Nanobody substitutions against an Actinomycetota glutaredoxin

The target is glutaredoxin from Actinomycetota, possibly a single domain: MRDGSVMEIVLLSQDHCKWCDDAKAILERITPAYPASFVVVDLDSAAGRELAARGGVLFPPGLFIDGDLFSYGRLSQRKLARELDQQLSNRDQR

The starting nanobody, numbered sequentially along its chain, is: QVQLVESGGGLVQTGDSLRLSCAASGRTSSITNMGWFRQAPGKERELVAAIDVGSGDTYYADFAKGRFTISRDNAKNMLYLRMSSLKPEDTAVYYCAAATVYKDGSRLKGKIYWGQGTQVTVSS

This is the structural model for those sequences.
Amino acid sequence: MRDGSVMEIVLLSQDHCKWCDDAKAILERITPAYPASFVVVDLDSAAGRELAARGGVLFPPGLFIDGDLFSYGRLSQRKLARELDQQLSNRDQR
Amino acid sequence: QVQLVESGGGLVQTGDSLRLSCAASGRTSSITNMGWFRQAPGKERELVAAIDVGSGDTYYADFAKGRFTISRDNAKNMLYLRMSSLKPEDTAVYYCAAATVYKDGSRLKGKIYWGQGTQVTVSS
């Protein structure tokens, strides 16, 4: 179990959503290389709708890192990896 | 800061087509994506279709694929939903929504604005 330095990723997702399935695959592939974990939240749940409203997400998937919106719609693995690298670098320089 | 006004709803028959319109006004340059939602009596509000203003990428709920088309006129700040092959189960209040999403460093901040809705009723 990692302590409180783990990046928390939330994926807003829906069933029958190609881009959501792609996003899950990207997260499964790249997050093991980082102090990061992710959970999937159903966009159609009460919690999912509230998060989407706060983040300005009209269509899935939505991806949040430590509570802040990172992206919506089709997830780019390259952009996500760049962000995770930056977050890790910021932590190492403290 | 963004106002949305829907129009084009009404009473139609099964198999008919209908075009909904949504006029956006106010600080429209900050809109990054727009969409249509619907809410039938006794059901939760659900996404119908959405469009990214910058890329033009679209998303459709399963029930809308092949029957509904979302489009936007950027110059007029108009959002459209063309609905064809309408069924009684499409009966609902249809809402226009706009999100303002902008970068703050490597992260995005957002807010959603809603119209008041337009009623679509599909009779058998």
């Amino acid at each position: 179990m990692r302590d409180g330095s783990v990046m928390e990723i939330v994926l807003l997702s829906q069933d029958h959503c190609k881009w959501c399935d792609d996003a899950k695959a990207i997260l499964e592939r790249i997050t093991p290389a980082y102090p990061a974990s992710f959970v999937v939240v159903d966009l159609d749940s009460a919690a999912g709708r509230e998060l989407a409203a706060r983040g300005g997400v009209l269509f899935p998937p939505g991806l949040f890192i430590d509570g802040d919106l990172f992206s919506y719609g089709r997830l780019s693995q390259r952009k996500l990896a760049r962000e995770l690298d930056q977050q890790l670098s910021n932590r190492d320089q403290r | 800061q963004v106002q949305l006004v829907e129009s084009g709803g009404g009473l139609v028959q099964t198999g008919d087509s209908l075009r909904l319109s949504c006029a956006a006004s106010g600080r429209t340059s900050s809109i990054t994506n727009m969409g249509w939602f619907r809410q039938a009596p006794g059901k939760e509000r659900e996404l119908v279709a959405a469009i990214d203003v910058g890329s033009g990428d679209t998303y459709y709920a399963d029930f809308a694929k092949g029957r509904f088309t979302i489009s936007r006129d950027n110059a007029k700040n108009m959002l459209y939903l063309r609905m064809s092959s309408l069924k009684p189960e499409d009966t609902a209040v249809y809402y226009c929504a706009a999100a303002t999403v902008y970068k703050d460093g490597s992260r995005l901040k957002g807010k959603i604005y809603w119209g008041q809705g337009t009623q679509v009723t599909v009779s058998s």

Nothing here is measured in a lab: every structure and every effect on binding is a computer prediction.

Mutant 1. We begin with Y59D+G110F. In CDR2, Tyr59 hydrogen-bonds to the target's Gln14 and rests against its Phe59 and Pro60, while Gly110, in CDR3, grazes target residues Arg54 to Gly56. Carrying both, the binder is predicted to bind far worse than the starting design, our template. No reliable pose emerges; the lost ring or the added bulk could be responsible.

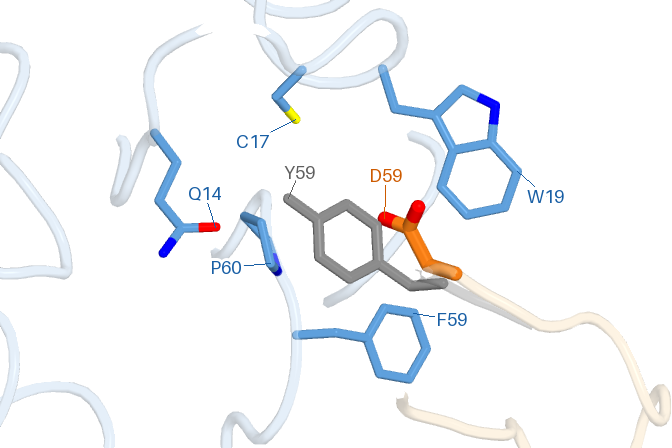
Y59D overlaid on the template's pose near target Gln14, Phe59 and Pro60, with the old side chain gray, the new one orange and the target blue. The close-ups each come from a single predicted structure, whose polar contacts are dashed; the text follows the consensus of the predictions, so the two can differ.

Mutant 2. G110W changes only that glycine beside the target's Arg54 to Gly56. Binding-wise, the modelled variant is severely impaired and cannot be placed confidently. Probably an indole has no room here, or the loop needs glycine's backbone freedom.

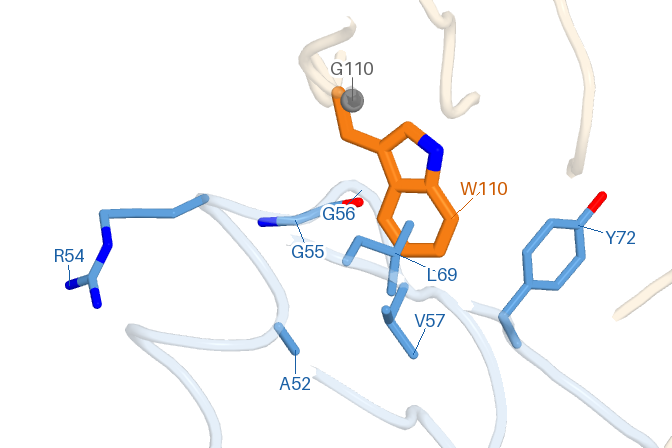
G110W overlaid on the template's pose beside target Arg54, Gly55 and Gly56.

Mutant 3. R107H+L108R+G110Y adds two CDR3 neighbors. Arg107 salt-bridges to target Asp68 and hydrogen-bonds to Gln87, and Leu108 pairs backbones with target Leu69. Computationally, this binder compares very unfavorably with the template. Its pose is uncertain, and another aromatic ring at 110 might be explanation enough.

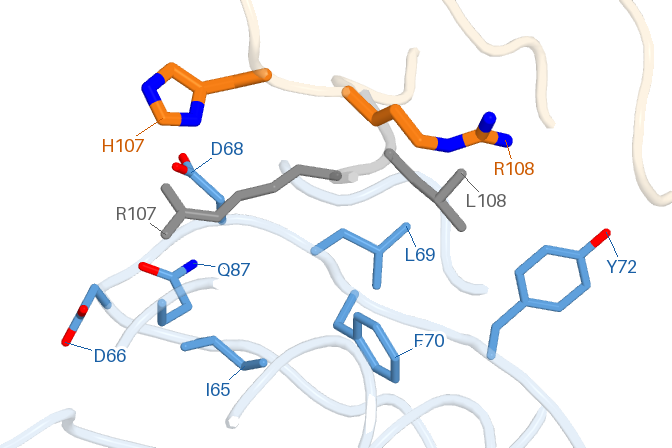
R107H+L108R overlaid on the template's pose near target Asp68, Leu69 and Gln87.

Mutant 4. V101I enlarges a CDR3 valine that skims the target's Gly55, Gly56 and Leu69. The predicted effect on binding is essentially nil. Isoleucine leans on target Leu69 and Tyr72, but contacts elsewhere lapse, perhaps cancelling the gain. We keep the template.

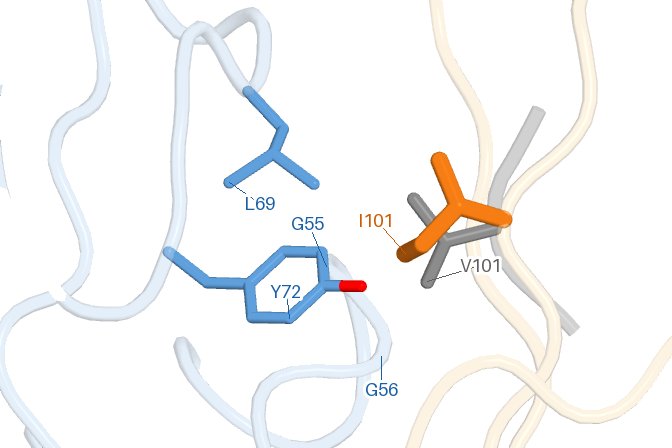
V101I beside target Leu69 and Tyr72.

Mutant 5. In A50L+S106Y, CDR2's Ala50 sits against target Phe59, while CDR3's Ser106 has no steady partner. On this prediction, the pair would make binding much weaker. There is no trustworthy pose; leucine may crowd the phenylalanine, though we cannot exclude the tyrosine.

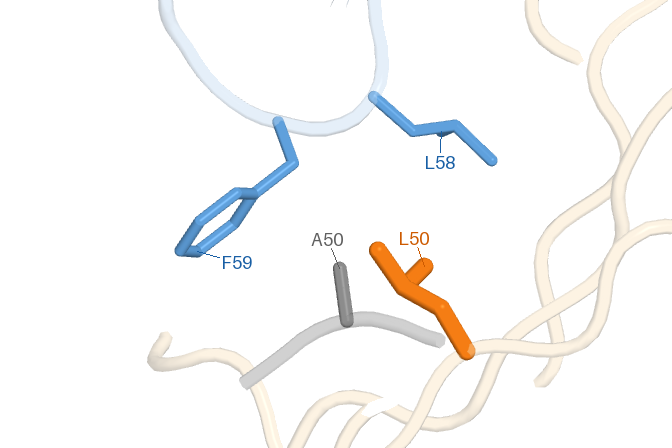
A50L beside target Leu58 and Phe59.

Mutant 6. Y59G+S106D strips away the ring that meets target Gln14, Phe59 and Pro60, and charges the unpartnered serine. So altered, the binder is expected to bind worse than the template. The pose is unresolved. Lost packing is plausible, as is repulsion between Asp106 and the target's acidic residues.

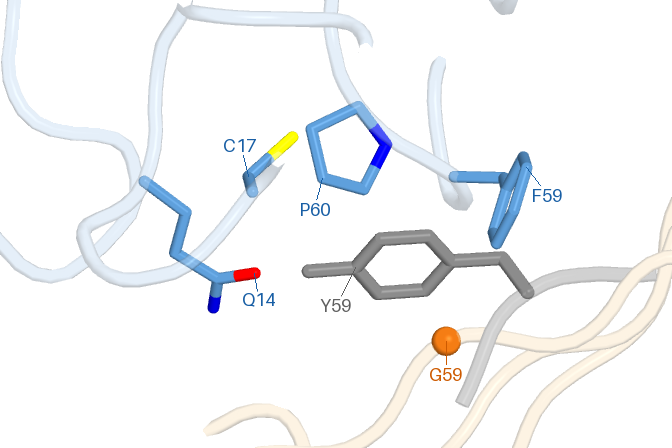
Y59G near target Gln14, Phe59 and Pro60.

Mutant 7. Now take N33Q+D104R. CDR1's Asn33 touches the target's Leu58, Phe59 and Tyr72; CDR3's Asp104 has no lasting contact. Predicted binding improves, and this becomes the template. Gln33 hydrogen-bonds to the backbone of target Leu58, and Arg107 gains a salt bridge to target Glu83, although two other hydrogen bonds go. Glutamine's longer reach may help, but so might the charge reversal, even with Arg104 touching nothing steadily.

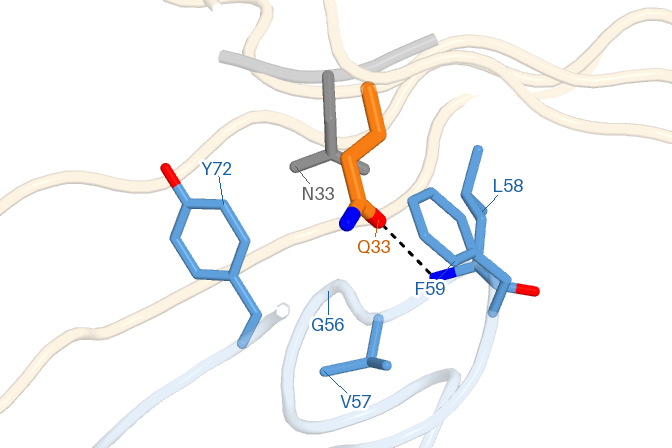
N33Q among target Leu58, Phe59 and Tyr72.

Mutant 8. G35S+D57Y+G110P alters CDR1's Gly35, which brushes target Leu58, CDR2's Asp57, which lies against target Trp19, and Gly110 again. In the computation, this binder falls far behind the template, with no dependable pose. Proline may constrain CDR3 badly, but all three substitutions add bulk near the target.

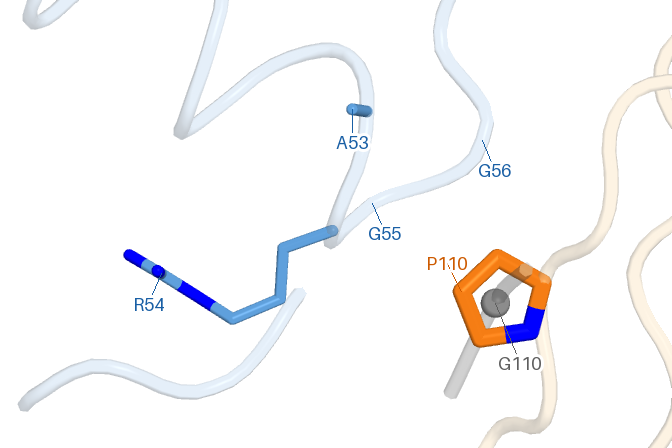
G110P beside target Arg54, Gly55 and Gly56.

Mutant 9. V101I+Y102R+L108H lies wholly in CDR3. Val101 and Leu108 now both touch target Leu69 and Tyr72, while Tyr102 has no regular partner. The computed effect is favorable, and we carry all three forward. His108 keeps the backbone pairing with Leu69, Arg102 stays free, and binder Gln33 and Asp52 gain hydrogen bonds to target Gly56 and Tyr72. The loop may sit better, but no single substitution can claim the credit.

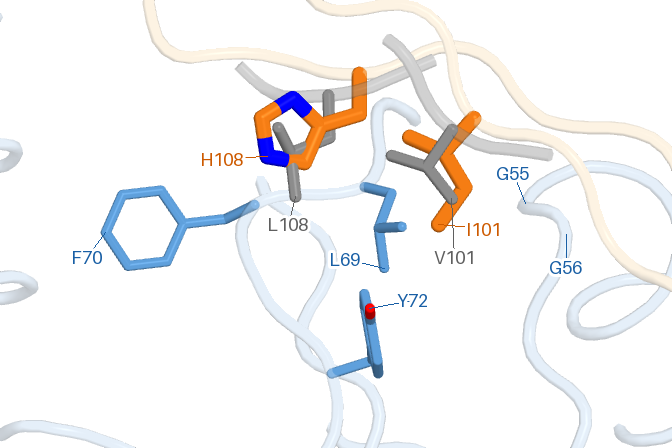
L108H+V101I near target Leu69 and Tyr72.

Mutant 10. T100D puts an acid in CDR3 where threonine just reaches target Gly56. By prediction, it would make binding stronger, so it joins the template. Asp100 has no steady target contact, and the two hydrogen bonds just gained disappear. Yet Ile101 now meets target Val57, Arg107 meets target Phe70, and His108 hydrogen-bonds to Phe70's backbone. The benefit looks indirect, perhaps through loop shape.

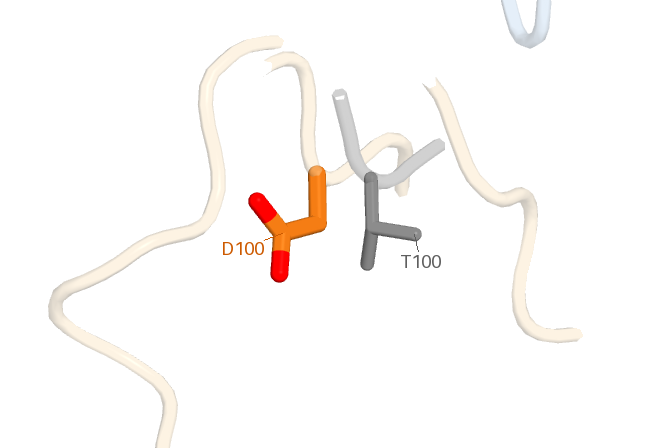
T100D, with no target residue close enough to draw.

Mutant 11. With I51R+Y59S+S106Q, we change CDR2's Ile51, which grazes target Phe59; Tyr59, whose partners now include target Cys17; and Ser106, now hydrogen-bonded to target Glu83. This binder is predicted to bind far worse than the template. It shifts, bringing Ser59 against target Trp19, while Gln33 leaves target Leu58 and Gln106 finds no partner. Losing several anchors together probably explains this.

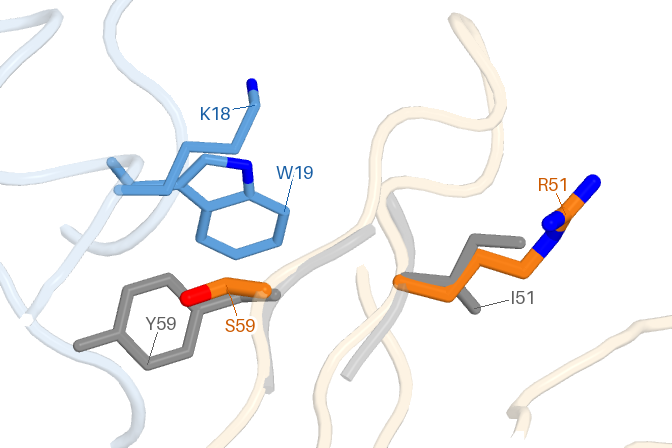
Y59S+I51R near target Lys18 and Trp19, with the template superimposed.

Mutant 12. I51S+Y59F+R107K shrinks the peripheral Ile51, removes the hydroxyl from Tyr59, partner of target Gln14, and replaces Arg107. That arginine now spans target Ile65, Leu69 and Phe70 and salt-bridges to Asp68 and Glu83. Modelled binding is impaired. The binder's Phe59 retains the packing without the hydrogen bond, and Lys107 keeps only Asp68. Lysine likely cannot match the broad guanidinium group, though its share of the loss is unknown.

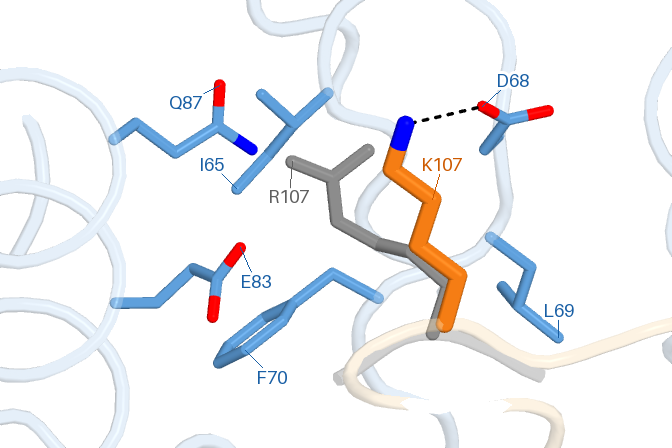
R107K near target Ile65, Asp68 and Glu83.

Mutant 13. In Q33F+I101V+I112G, Gln33 starts out bonded to target Leu58. Ile101 covers target Gly56, Val57 and Tyr72, and CDR3's Ile112 covers Gly56 and Leu58. Computationally, the mutant compares very poorly with the template. The pose moves, Phe33 reaches target Trp19 and Arg74, and Gly112 hardly meets Leu58. Loosening the grip around Leu58 is a likely cause.

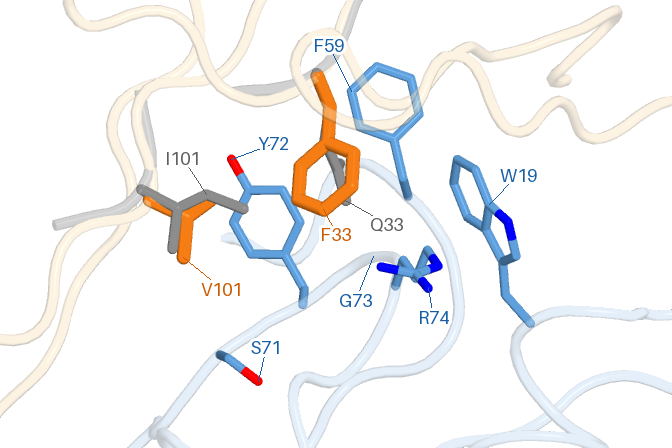
Q33F+I101V near target Trp19, Phe59 and Tyr72, with the template superimposed.

Mutant 14. Q33Y+Y59L+H108W replaces three hydrogen-bonding residues, whose target partners are Leu58, Gln14 and the Leu69–Phe70 backbone, respectively. The predicted effect is strongly unfavorable. The binder shifts: Tyr33 bonds to the backbone of target Arg74, Leu59 loses Gln14, and Trp108 keeps Phe70 but loses Leu69. A ring at 33 may not fit the original arrangement.

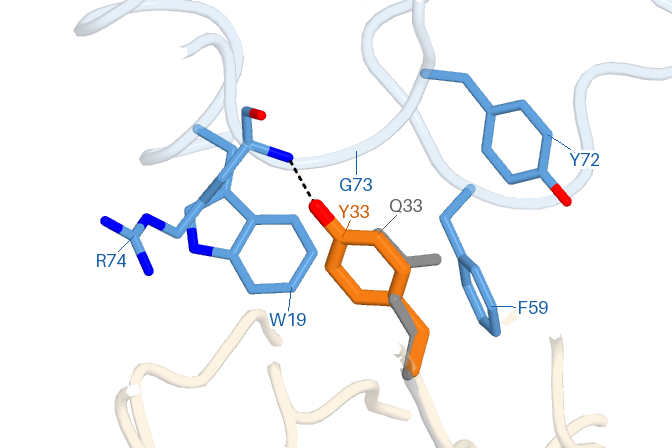
Q33Y near target Trp19, Phe59 and Arg74, with the template superimposed.

Mutant 15. Y59N+K109H exchanges the tyrosine at target Gln14, Cys17, Phe59 and Pro60, along with an unpartnered CDR3 lysine. On this prediction, binding would be about the same, and the template stays. The pose changes, though, with Asn59 hydrogen-bonding to the backbone of target Lys18 and Trp19, and Gln33 to that of Tyr72 and Arg74. These bonds may compensate, so tyrosine is not indispensable.

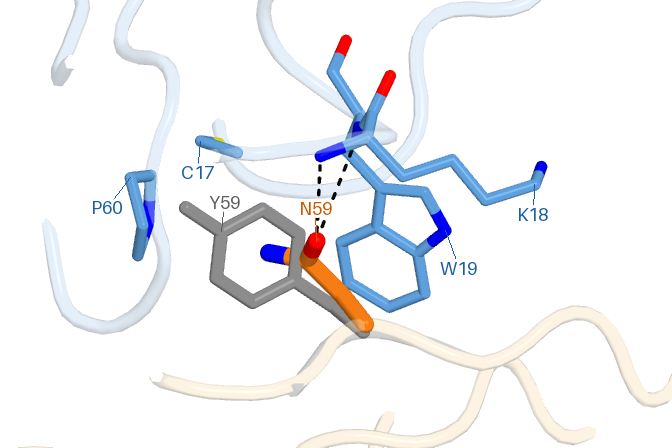
Y59N near target Lys18 and Trp19, with the template superimposed.

Mutant 16. A50L+R107Y+G110N revisits the alanine against target Phe59, the arginine bridging target Asp68 and Glu83, and the glycine near target Gly55. Carrying these, the binder is expected to bind much worse than the template. No convincing pose appears. Tyrosine cannot form those salt bridges, and either other substitution could cause crowding.

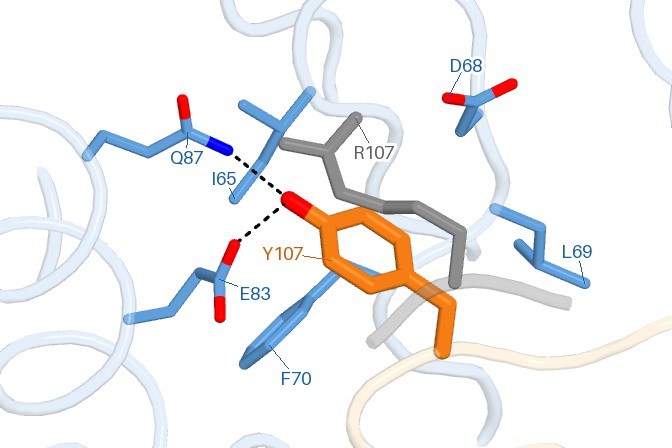
R107Y near target Asp68, Phe70 and Glu83.

Mutant 17. A50I changes just the alanine facing target Phe59. Binding-wise, the computed variant is badly impaired. Ile50 touches both Leu58 and Phe59 on the target, but binder Glu44, Asp57 and Tyr59 lose interactions with target Arg49, Trp19 and Gln14, respectively. The branched side chain seems to wedge the surfaces apart.

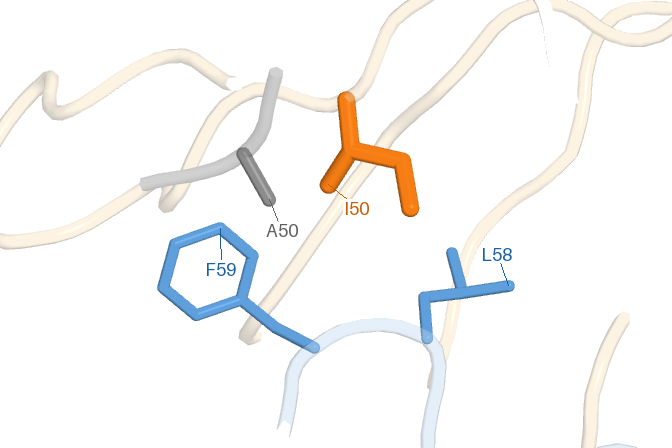
A50I against target Leu58 and Phe59.

Mutant 18. G54A+I101V+H108L adds a methyl at an unpartnered CDR2 glycine and reverts Ile101, over target Gly56, Val57 and Tyr72, and His108, bonded to target Leu69 and Phe70. In the model, this binder compares very unfavorably with the template. Val101 retains only Tyr72, and Leu108 loses the Phe70 hydrogen bond. Those losses may matter, though Ala54 could also strain its loop.

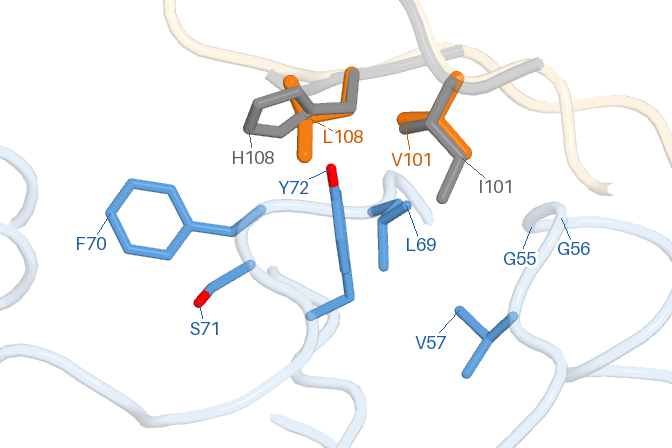
H108L+I101V near target Val57, Phe70 and Tyr72.

The best design is therefore mutant 10, carrying N33Q+T100D+V101I+Y102R+D104R+L108H. Its modelled interface is confident, and it is predicted to bind far better than the starting nanobody.

Its sequence is: QVQLVESGGGLVQTGDSLRLSCAASGRTSSITQMGWFRQAPGKERELVAAIDVGSGDTYYADFAKGRFTISRDNAKNMLYLRMSSLKPEDTAVYYCAAADIRKRGSRHKGKIYWGQGTQVTVSS

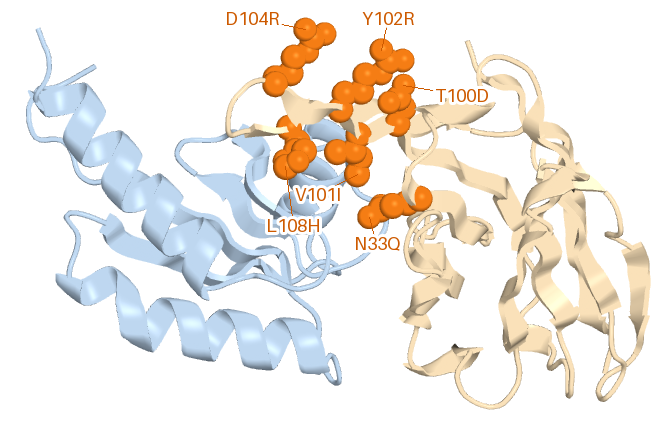
The final complex, target pale blue and binder pale orange, with substituted side chains as orange spheres.

So what does this target want? The predictions favor a close, largely nonpolar fit around its Leu58 and Phe59, supplied by binder Phe37, Leu47, Ala50, Ala97, Ala99 and Ile112, with Gln33 reaching the backbone. At one edge, they favor binder Tyr59, whose ring and hydroxyl engage target Pro60 and Gln14, although asparagine is tolerated in another pose. Framework Glu44 pairs with target Arg49.

In CDR3, the favored combination has Arg107 for the target's Asp68 and Glu83, His108 for its Leu69–Phe70 backbone, Ile101 for its Val57 and Tyr72, and Asp100 away from direct contact. The predictions argue against enlarging Ala50 or replacing Gly110. More tentatively, since these substitutions never come alone, they discourage aromatic rings at 33 and giving up Arg107.